Engineering a minibinder against a Calocera NYN domain-containing protein

The target is an NYN domain-containing protein from Calocera.

Target sequence: MPVDGSNLVHGLYLALCWREEGFHWIIYTFGPGHARWAFHAINVSNGWMYHMQNWNPVASHLALAAVQIGQFVDPATLNLLLGAIPLQTHPDDQPHNFTCRMWVRRAVRVLQEAGHIQCTNLNALEAEAAHYAQMHREGVAFLGELGQVYRSQFCS

Starting binder sequence: MTVIEATIEVDGKELRVRRTEDGRDFRITASFDGKTVDLDFIDFADLPLTPEVARVILRIVYRN

Co-folded model of the target and the binder:
């Protein structure tokens, strides 16, 4: 079952999908003109790559939480900024191995530097999003329940 | 084009998950007991086929 779209307003989001061990972490923008775009790092046959796709968490089988972190940002602008992120763990996040979560941490830094969001505490934002997604893991994956939309208390 | 396939046996029948990679175009399908469904790439990217993941996929196959 997807996230409950009742409170999904236009905006910029962290979205988290179910994984057997943890979550898949995504930057998502939802806005005018049916703009519904996801941005993430994925580990495919040729290794890590940046990926941008049309996506709707309301239609997702495994989306657990969509956490609003800011206002809508045009997908072309996001693609330019986020597509330039190196596919390696930021120096401040070492020695963690590179993952989609490490990519998202770097994405939040880039978005703040560019003035699109104001994040007061990156670690708190990450913990907040993980907590919201954790609340829905079993219900969404195994019980046919909906994930939920939230507004971050640490990023706007 | 790259094709990656994994299988696992459930109740004497084969669950087959196939991922096709063609540049930036990705498609994932699951086949079980004569049924085939598309899986959202974002939901299942990088997801290994384990017994727990198979249970999740089968719930989706039989939801309709």

All structures and binding changes described here come from computation, not measurement.

Computed against the starting binder, p.Asp43Ser + p.Val56Lys is strongly negative for binding. In the binder's helix, Val56 rests against target Trp18, Leu62 and Phe142, whereas lysine keeps only Trp18. In the binder's loop, Ser43 retains hydrogen bonds to target Arg19 and Ser60 but loses His61. A charge on a hydrophobic patch is the likelier cause, although the substitutions are not tested separately. The starting binder remains the working design.

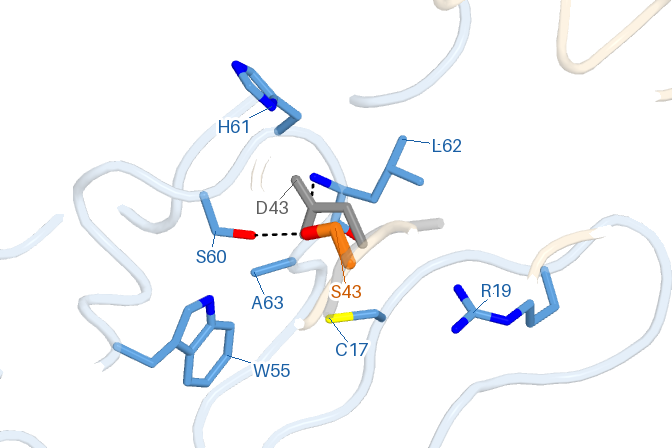
Binder p.Asp43Ser near target Arg19, Ser60, His61 and Leu62, with the old side chain gray, the new one orange and target residues blue. Here and below, any dashes link polar atoms that lie close in one sampled model; the text goes by what most predictions agree on, which may be fewer bonds.

When p.Glu21Lys + p.Glu52Ile is introduced into the working design, predicted binding improves. Binder Glu52, in the helix, touches target Trp18 and Phe142 but lies close to the like-charged target Glu20. Isoleucine keeps all these neighbors and presumably relieves the repulsion. On a binder strand, Lys21 gives up the glutamate's contacts with target Val44 and Ser45. Neither substitution can be credited alone, and both are carried forward.

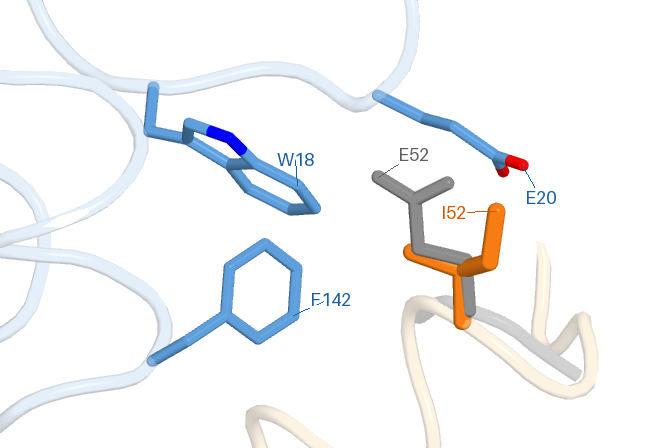
Binder p.Glu52Ile beside target Trp18, Glu20 and Phe142.

As for p.Phe41Pro + p.Arg63Ala, the binder is predicted to bind worse than the working design. Binder loop residue Phe41 lies against target Ile42, Val44 and His51, while proline only grazes target Gln53. Binder position 63 makes no steady contact before or after, so the lost ring, or proline's constraint on the backbone, probably matters more.

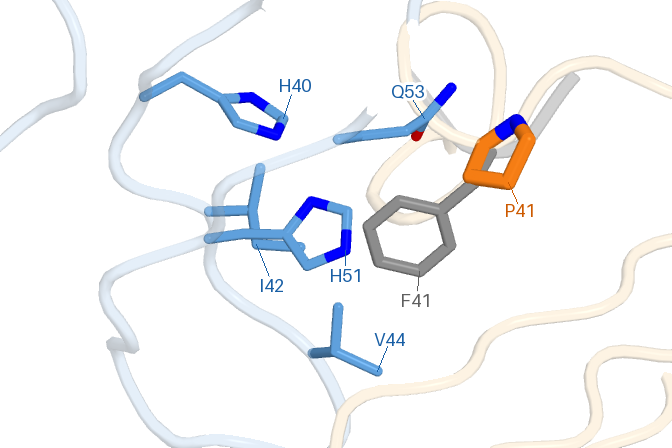
Binder p.Phe41Pro with target Ile42, Val44, His51 and Gln53.

Modelled binding by the p.Asp40Glu + p.Phe41Tyr variant trails that of the working design. Binder Asp40 hydrogen-bonds to target Gln53 and Trp55, and the longer glutamate loses those bonds. Binder Tyr41 keeps target His51 but loses Ile42 and Val44. Both substitutions are conservative, which suggests that this stretch of loop needs a precise fit.

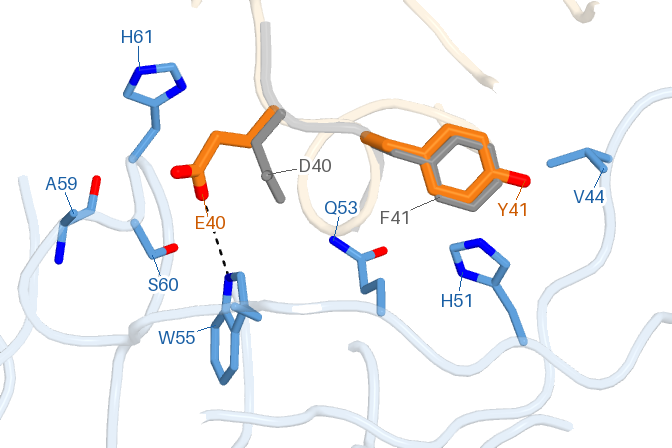
Binder p.Asp40Glu + p.Phe41Tyr near target Val44, His51, Gln53 and Trp55.

Relative to the working design, p.Phe26Trp + p.Asp46Ile is computed to be strongly negative for binding. Binder loop residue Asp46 forms a salt bridge with target Arg19 and touches target Ile42; isoleucine cannot pair with the charge and makes only glancing contacts. At binder strand position 26, the larger ring meets target Val44 instead of Met49. Either change could be responsible.

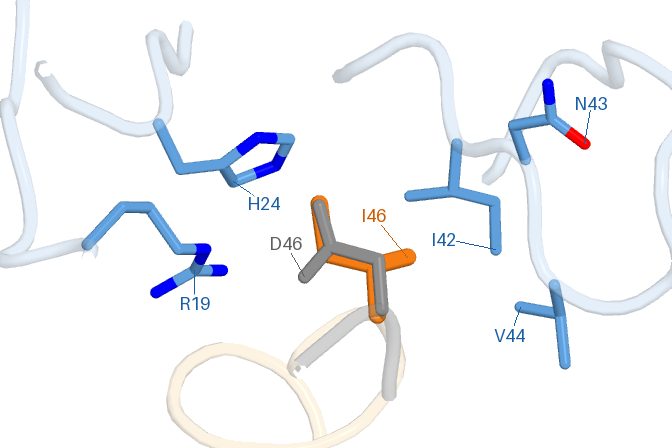
Binder p.Asp46Ile with target Arg19, His24, Ile42 and Asn43.

When p.Leu47Arg + p.Asn64Leu enters the working design, predicted binding declines sharply. Binder Leu47 lies against target Arg19, so an arginine in this loop position brings positive charges together. Repulsion is a plausible explanation, especially as the binder's terminal substitution removes only a faint contact with target His61.

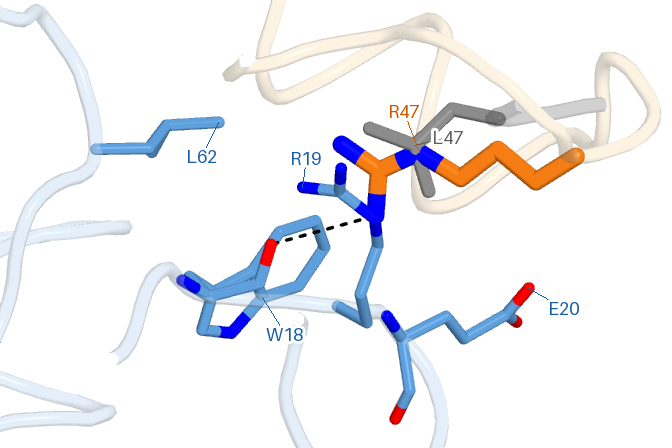
Binder p.Leu47Arg beside target Trp18, Arg19 and Glu20.

With p.Phe41Met + p.Asp46Ser, the binder is expected to bind far worse than the working design. Binder Met41 reaches target His51 and Gln53 but leaves the hydrophobic Ile42 and Val44. Binder Ser46 trades the salt bridge for a hydrogen bond to the backbone of target Asn43. A flexible chain may be a poor replacement for the phenyl ring, though its share of the loss is unknown.

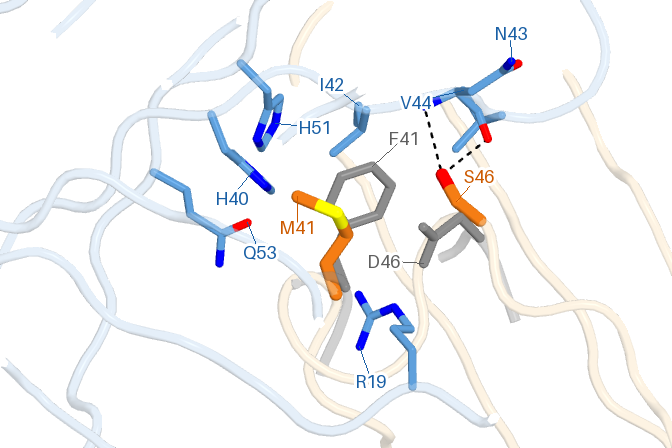
Binder p.Phe41Met + p.Asp46Ser with target Arg19, Ile42, Asn43 and His51.

Predicted binding by the p.Phe41Asn + p.Ile60Leu variant falls far behind that of the working design. Binder Asn41 loses the ring's contacts and only brushes target Gln53. In the helix, binder Leu60 keeps target His61 and adds Met1. The pattern again points to the loss of the binder's Phe41.

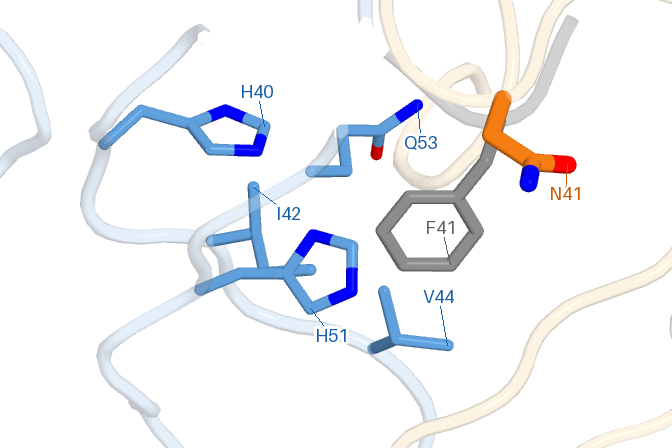
Binder p.Phe41Asn near target Ile42, Val44, His51 and Gln53.

Computed against the working design, p.Asp40Met + p.Asp46Tyr is negative for binding. Binder Met40 replaces hydrogen bonds with packing against target Trp55, Ala59 and Ser60. Binder Tyr46 loses the salt bridge but hydrogen-bonds to target His24 and touches target Ile42 and Asn43. The added packing apparently does not make up for what the aspartates provide.

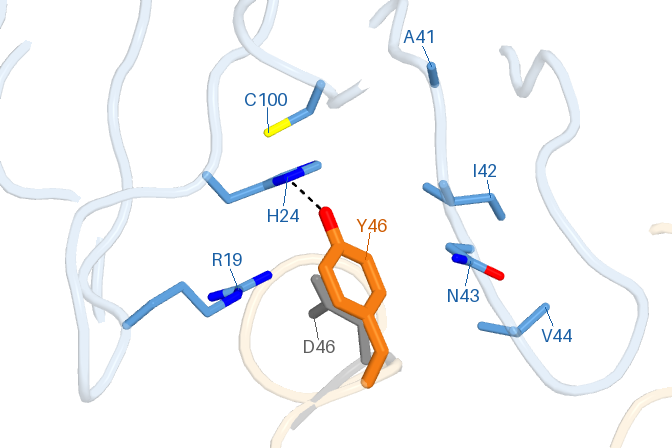
Binder p.Asp46Tyr with target Arg19, His24, Ile42 and Asn43.

When p.Asp40Ala + p.Thr50Ala is introduced into the working design, modelled binding drops steeply. Alanine side chains cannot hydrogen-bond, so binder position 40 loses its links to target Gln53 and Trp55, and binder position 50 its link to target Glu20. The binder also shifts on the target and loses contacts elsewhere, suggesting that one or both polar loop residues help to position it.

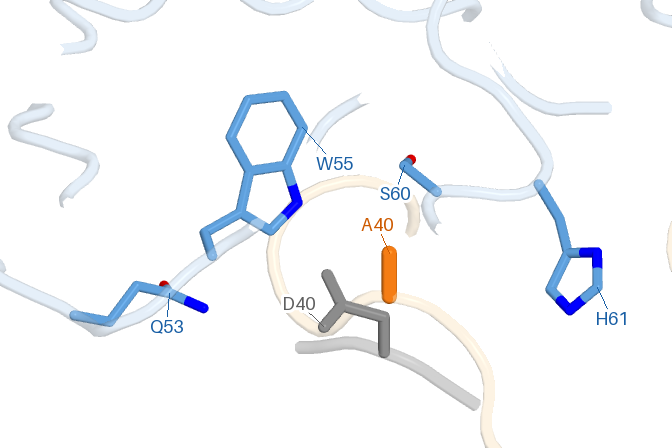
Binder p.Asp40Ala near target Gln53, Trp55, Ser60 and His61.

As for p.Phe41Val + p.Ile42Ala, predicted binding ends up weaker than in the working design. The binder's Ile42 nestles among target Ile26, His40, Gln53 and Trp55. Alanine packs only against Trp55, although its backbone bonds to target Arg19 and Gln53. Binder Val41 keeps only target His51. Both smaller side chains probably leave the surface underfilled.

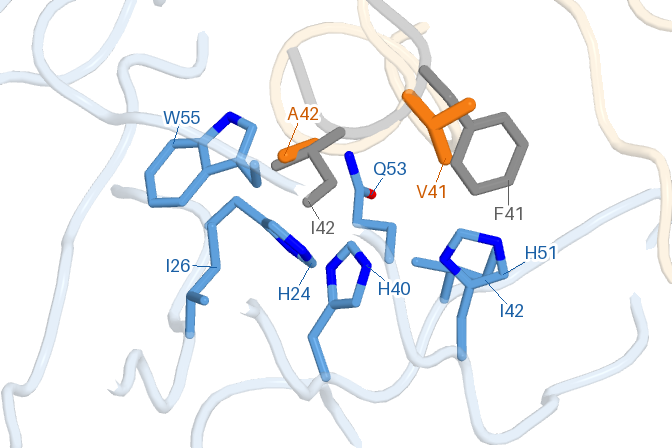
Binder p.Phe41Val + p.Ile42Ala with target Ile26, His40, His51 and Trp55.

Predicted binding by the p.Ala45Val + p.Leu47Ser variant surpasses that of the working design. Binder loop residue Ala45 scarcely reaches target Ile42, whereas the larger valine packs against it. Binder Ser47 largely withdraws from target Arg19 and adds no charge beside it. The new hydrophobic contact is a reasonable explanation, but serine may also contribute. Both substitutions join the working design.

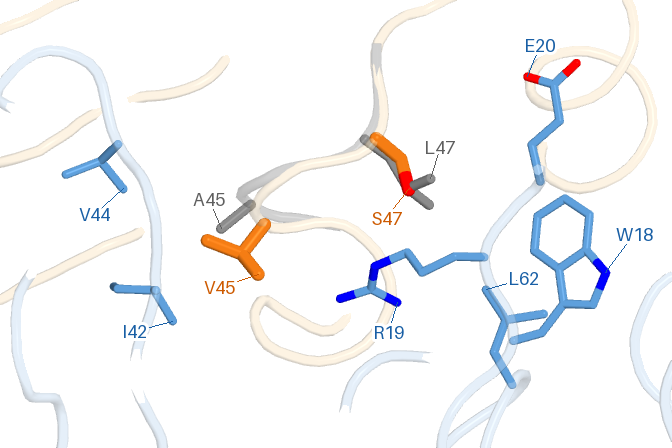
Binder p.Ala45Val + p.Leu47Ser near target Arg19, Ile42 and Val44.

Against this new working design, p.Asp40His + p.Arg55Val is computed to be strongly negative for binding. Histidine at binder position 40 loses the hydrogen bond to target Trp55. In the helix, binder Val55 hardly reaches target Phe142, against which the long arginine rests. The backbone bond from binder Ile42 to target Arg19 also disappears, so the damage may extend beyond the substituted sites.

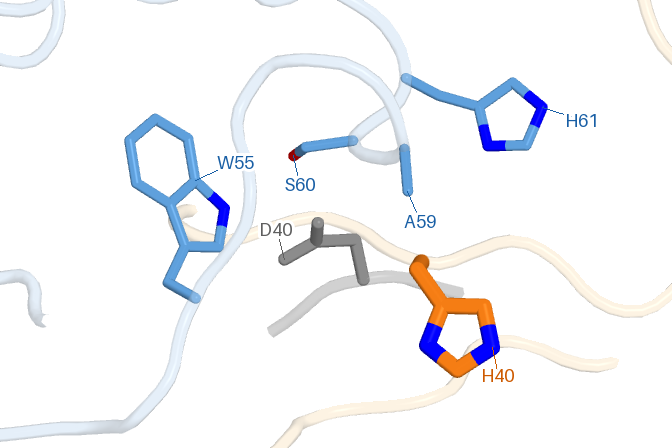
Binder p.Asp40His with target Trp55, Ala59, Ser60 and His61.

When p.Ile42Gln + p.Asp43Ile is made in the working design, predicted binding declines greatly. Binder Gln42 loses target Ile26 and Gln53 while gaining His24. Binder Ile43 touches target Trp18 and Leu62 but makes none of the aspartate's hydrogen bonds, and neither position keeps its backbone bond to target Arg19. A polar amide may suit the first site poorly, and a branched side chain may distort the loop at the second.

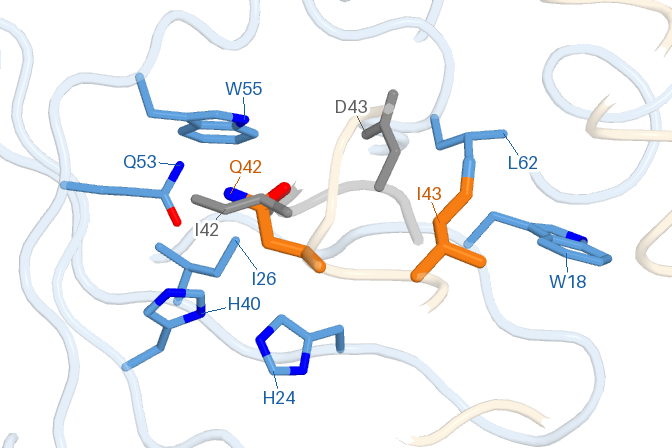
Binder p.Ile42Gln + p.Asp43Ile among target Trp18, Ile26, His40, Trp55 and Leu62.

With p.Thr7Ala + p.Ile52Thr, the binder is predicted to bind about as well as before. Binder strand position 7 has no steady target contact in either form. Binder Thr52 keeps isoleucine's contacts with target Trp18, Glu20 and Phe142 and adds a hydrogen bond to Glu20, perhaps offsetting its smaller nonpolar surface. The working design is unchanged.

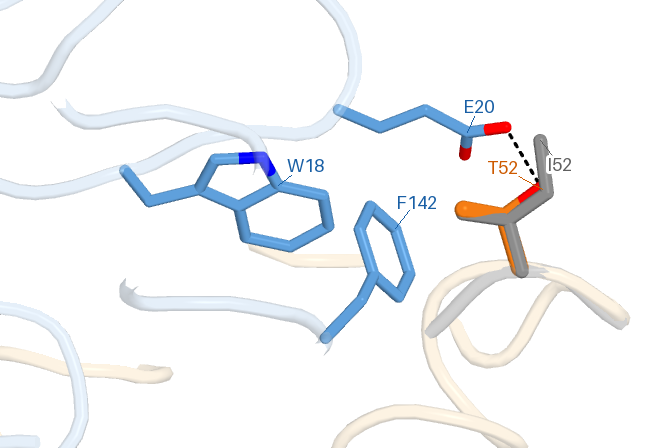
Binder p.Ile52Thr beside target Trp18, Glu20 and Phe142.

Modelled binding by the p.Arg24Asn + p.Ile52Thr variant resembles that of the working design. Binder Thr52 makes the same contacts as in the previous design. Binder loop residue Asn24 loses arginine's hydrogen bond to the backbone of target Tyr50, a bond that therefore seems to add little. Neither substitution is kept.

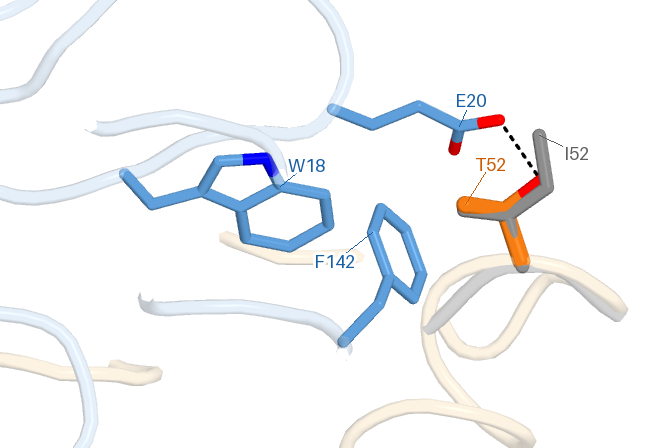
Target Trp18, Glu20 and Phe142 around binder p.Ile52Thr.

Computed against the working design, p.Asp43His + p.Val56Glu is strongly negative for binding. Binder His43 retains hydrogen bonds to target Arg19, Ser60 and Leu62. Binder Glu56 loses target Leu62 and places a charge against Trp18 and Phe142, while binder Ile52 and Arg55 lose touch with that phenylalanine. Together with the lysine result, this suggests that the patch disfavors either charge, although both designs also alter binder position 43.

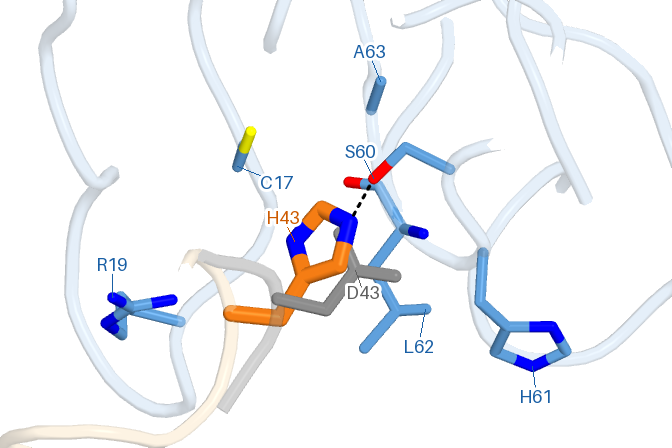
Binder p.Asp43His with target Cys17, Arg19, Ser60, Leu62 and Ala63.

When p.Asp43Gly + p.Asp46Gly is introduced into the working design, predicted binding holds steady. The glycines give up binder Asp43's hydrogen bonds and binder Asp46's salt bridge. Binder Phe26 gains target Ile42 and Val44, and binder Asp40 bonds to target Ser60, but the contacts do not fully explain the tolerance. Neither aspartate appears essential, so earlier losses may reflect the partner substitutions or the particular replacements. The glycines are not carried forward.

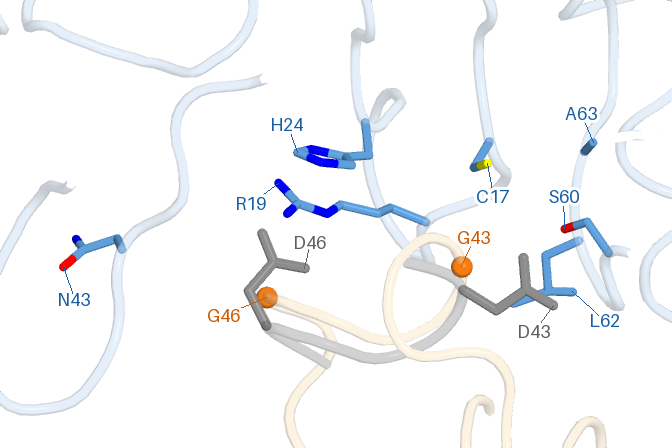
Binder p.Asp43Gly + p.Asp46Gly near target Cys17, Arg19, Ser60 and Leu62.

The best design overall carries p.Glu21Lys + p.Ala45Val + p.Leu47Ser + p.Glu52Ile. It is predicted to bind better than the starting binder, and its interface is modelled with confidence.

Final binder sequence: MTVIEATIEVDGKELRVRRTKDGRDFRITASFDGKTVDLDFIDFVDSPLTPIVARVILRIVYRN

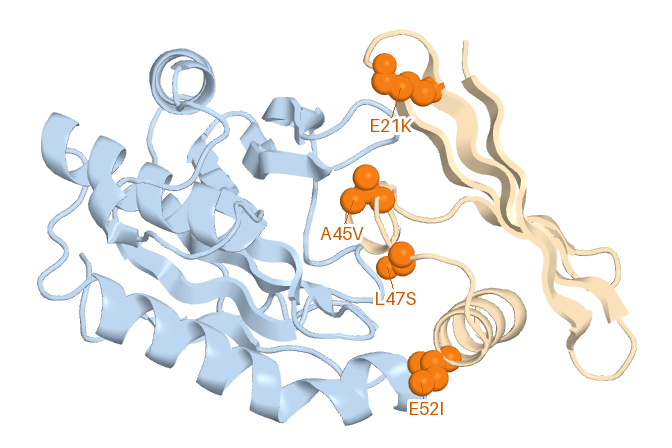
The final complex, with the target pale blue, the binder pale orange and side chains that differ from the start as orange spheres.

The predictions favor a binder that meets this target with a closely fitted loop and a largely nonpolar helix face, though paired substitutions make each positional preference an inference. In the binder's loop, they favor Asp40 to hydrogen-bond with target Trp55, Phe41 to cover target Ile42 and His51, and a branched hydrophobic residue at 42 to fill the site around target Ile26 and Trp55. Binder Val45, against target Ile42, is favored together with a small, neutral Ser47. In the binder's helix, they favor Val56 on target Trp18, Leu62 and Phe142, and an uncharged isoleucine or threonine at 52. Binder Thr50 and Arg55 are prudent to keep.

The predictions disfavor charge at binder position 56, like charges beside target Arg19 or Glu20, and every tested replacement at binder positions 40 to 42. Binder Asp43 and Asp46, despite their polar contacts, can both give way to glycine with little change in predicted binding.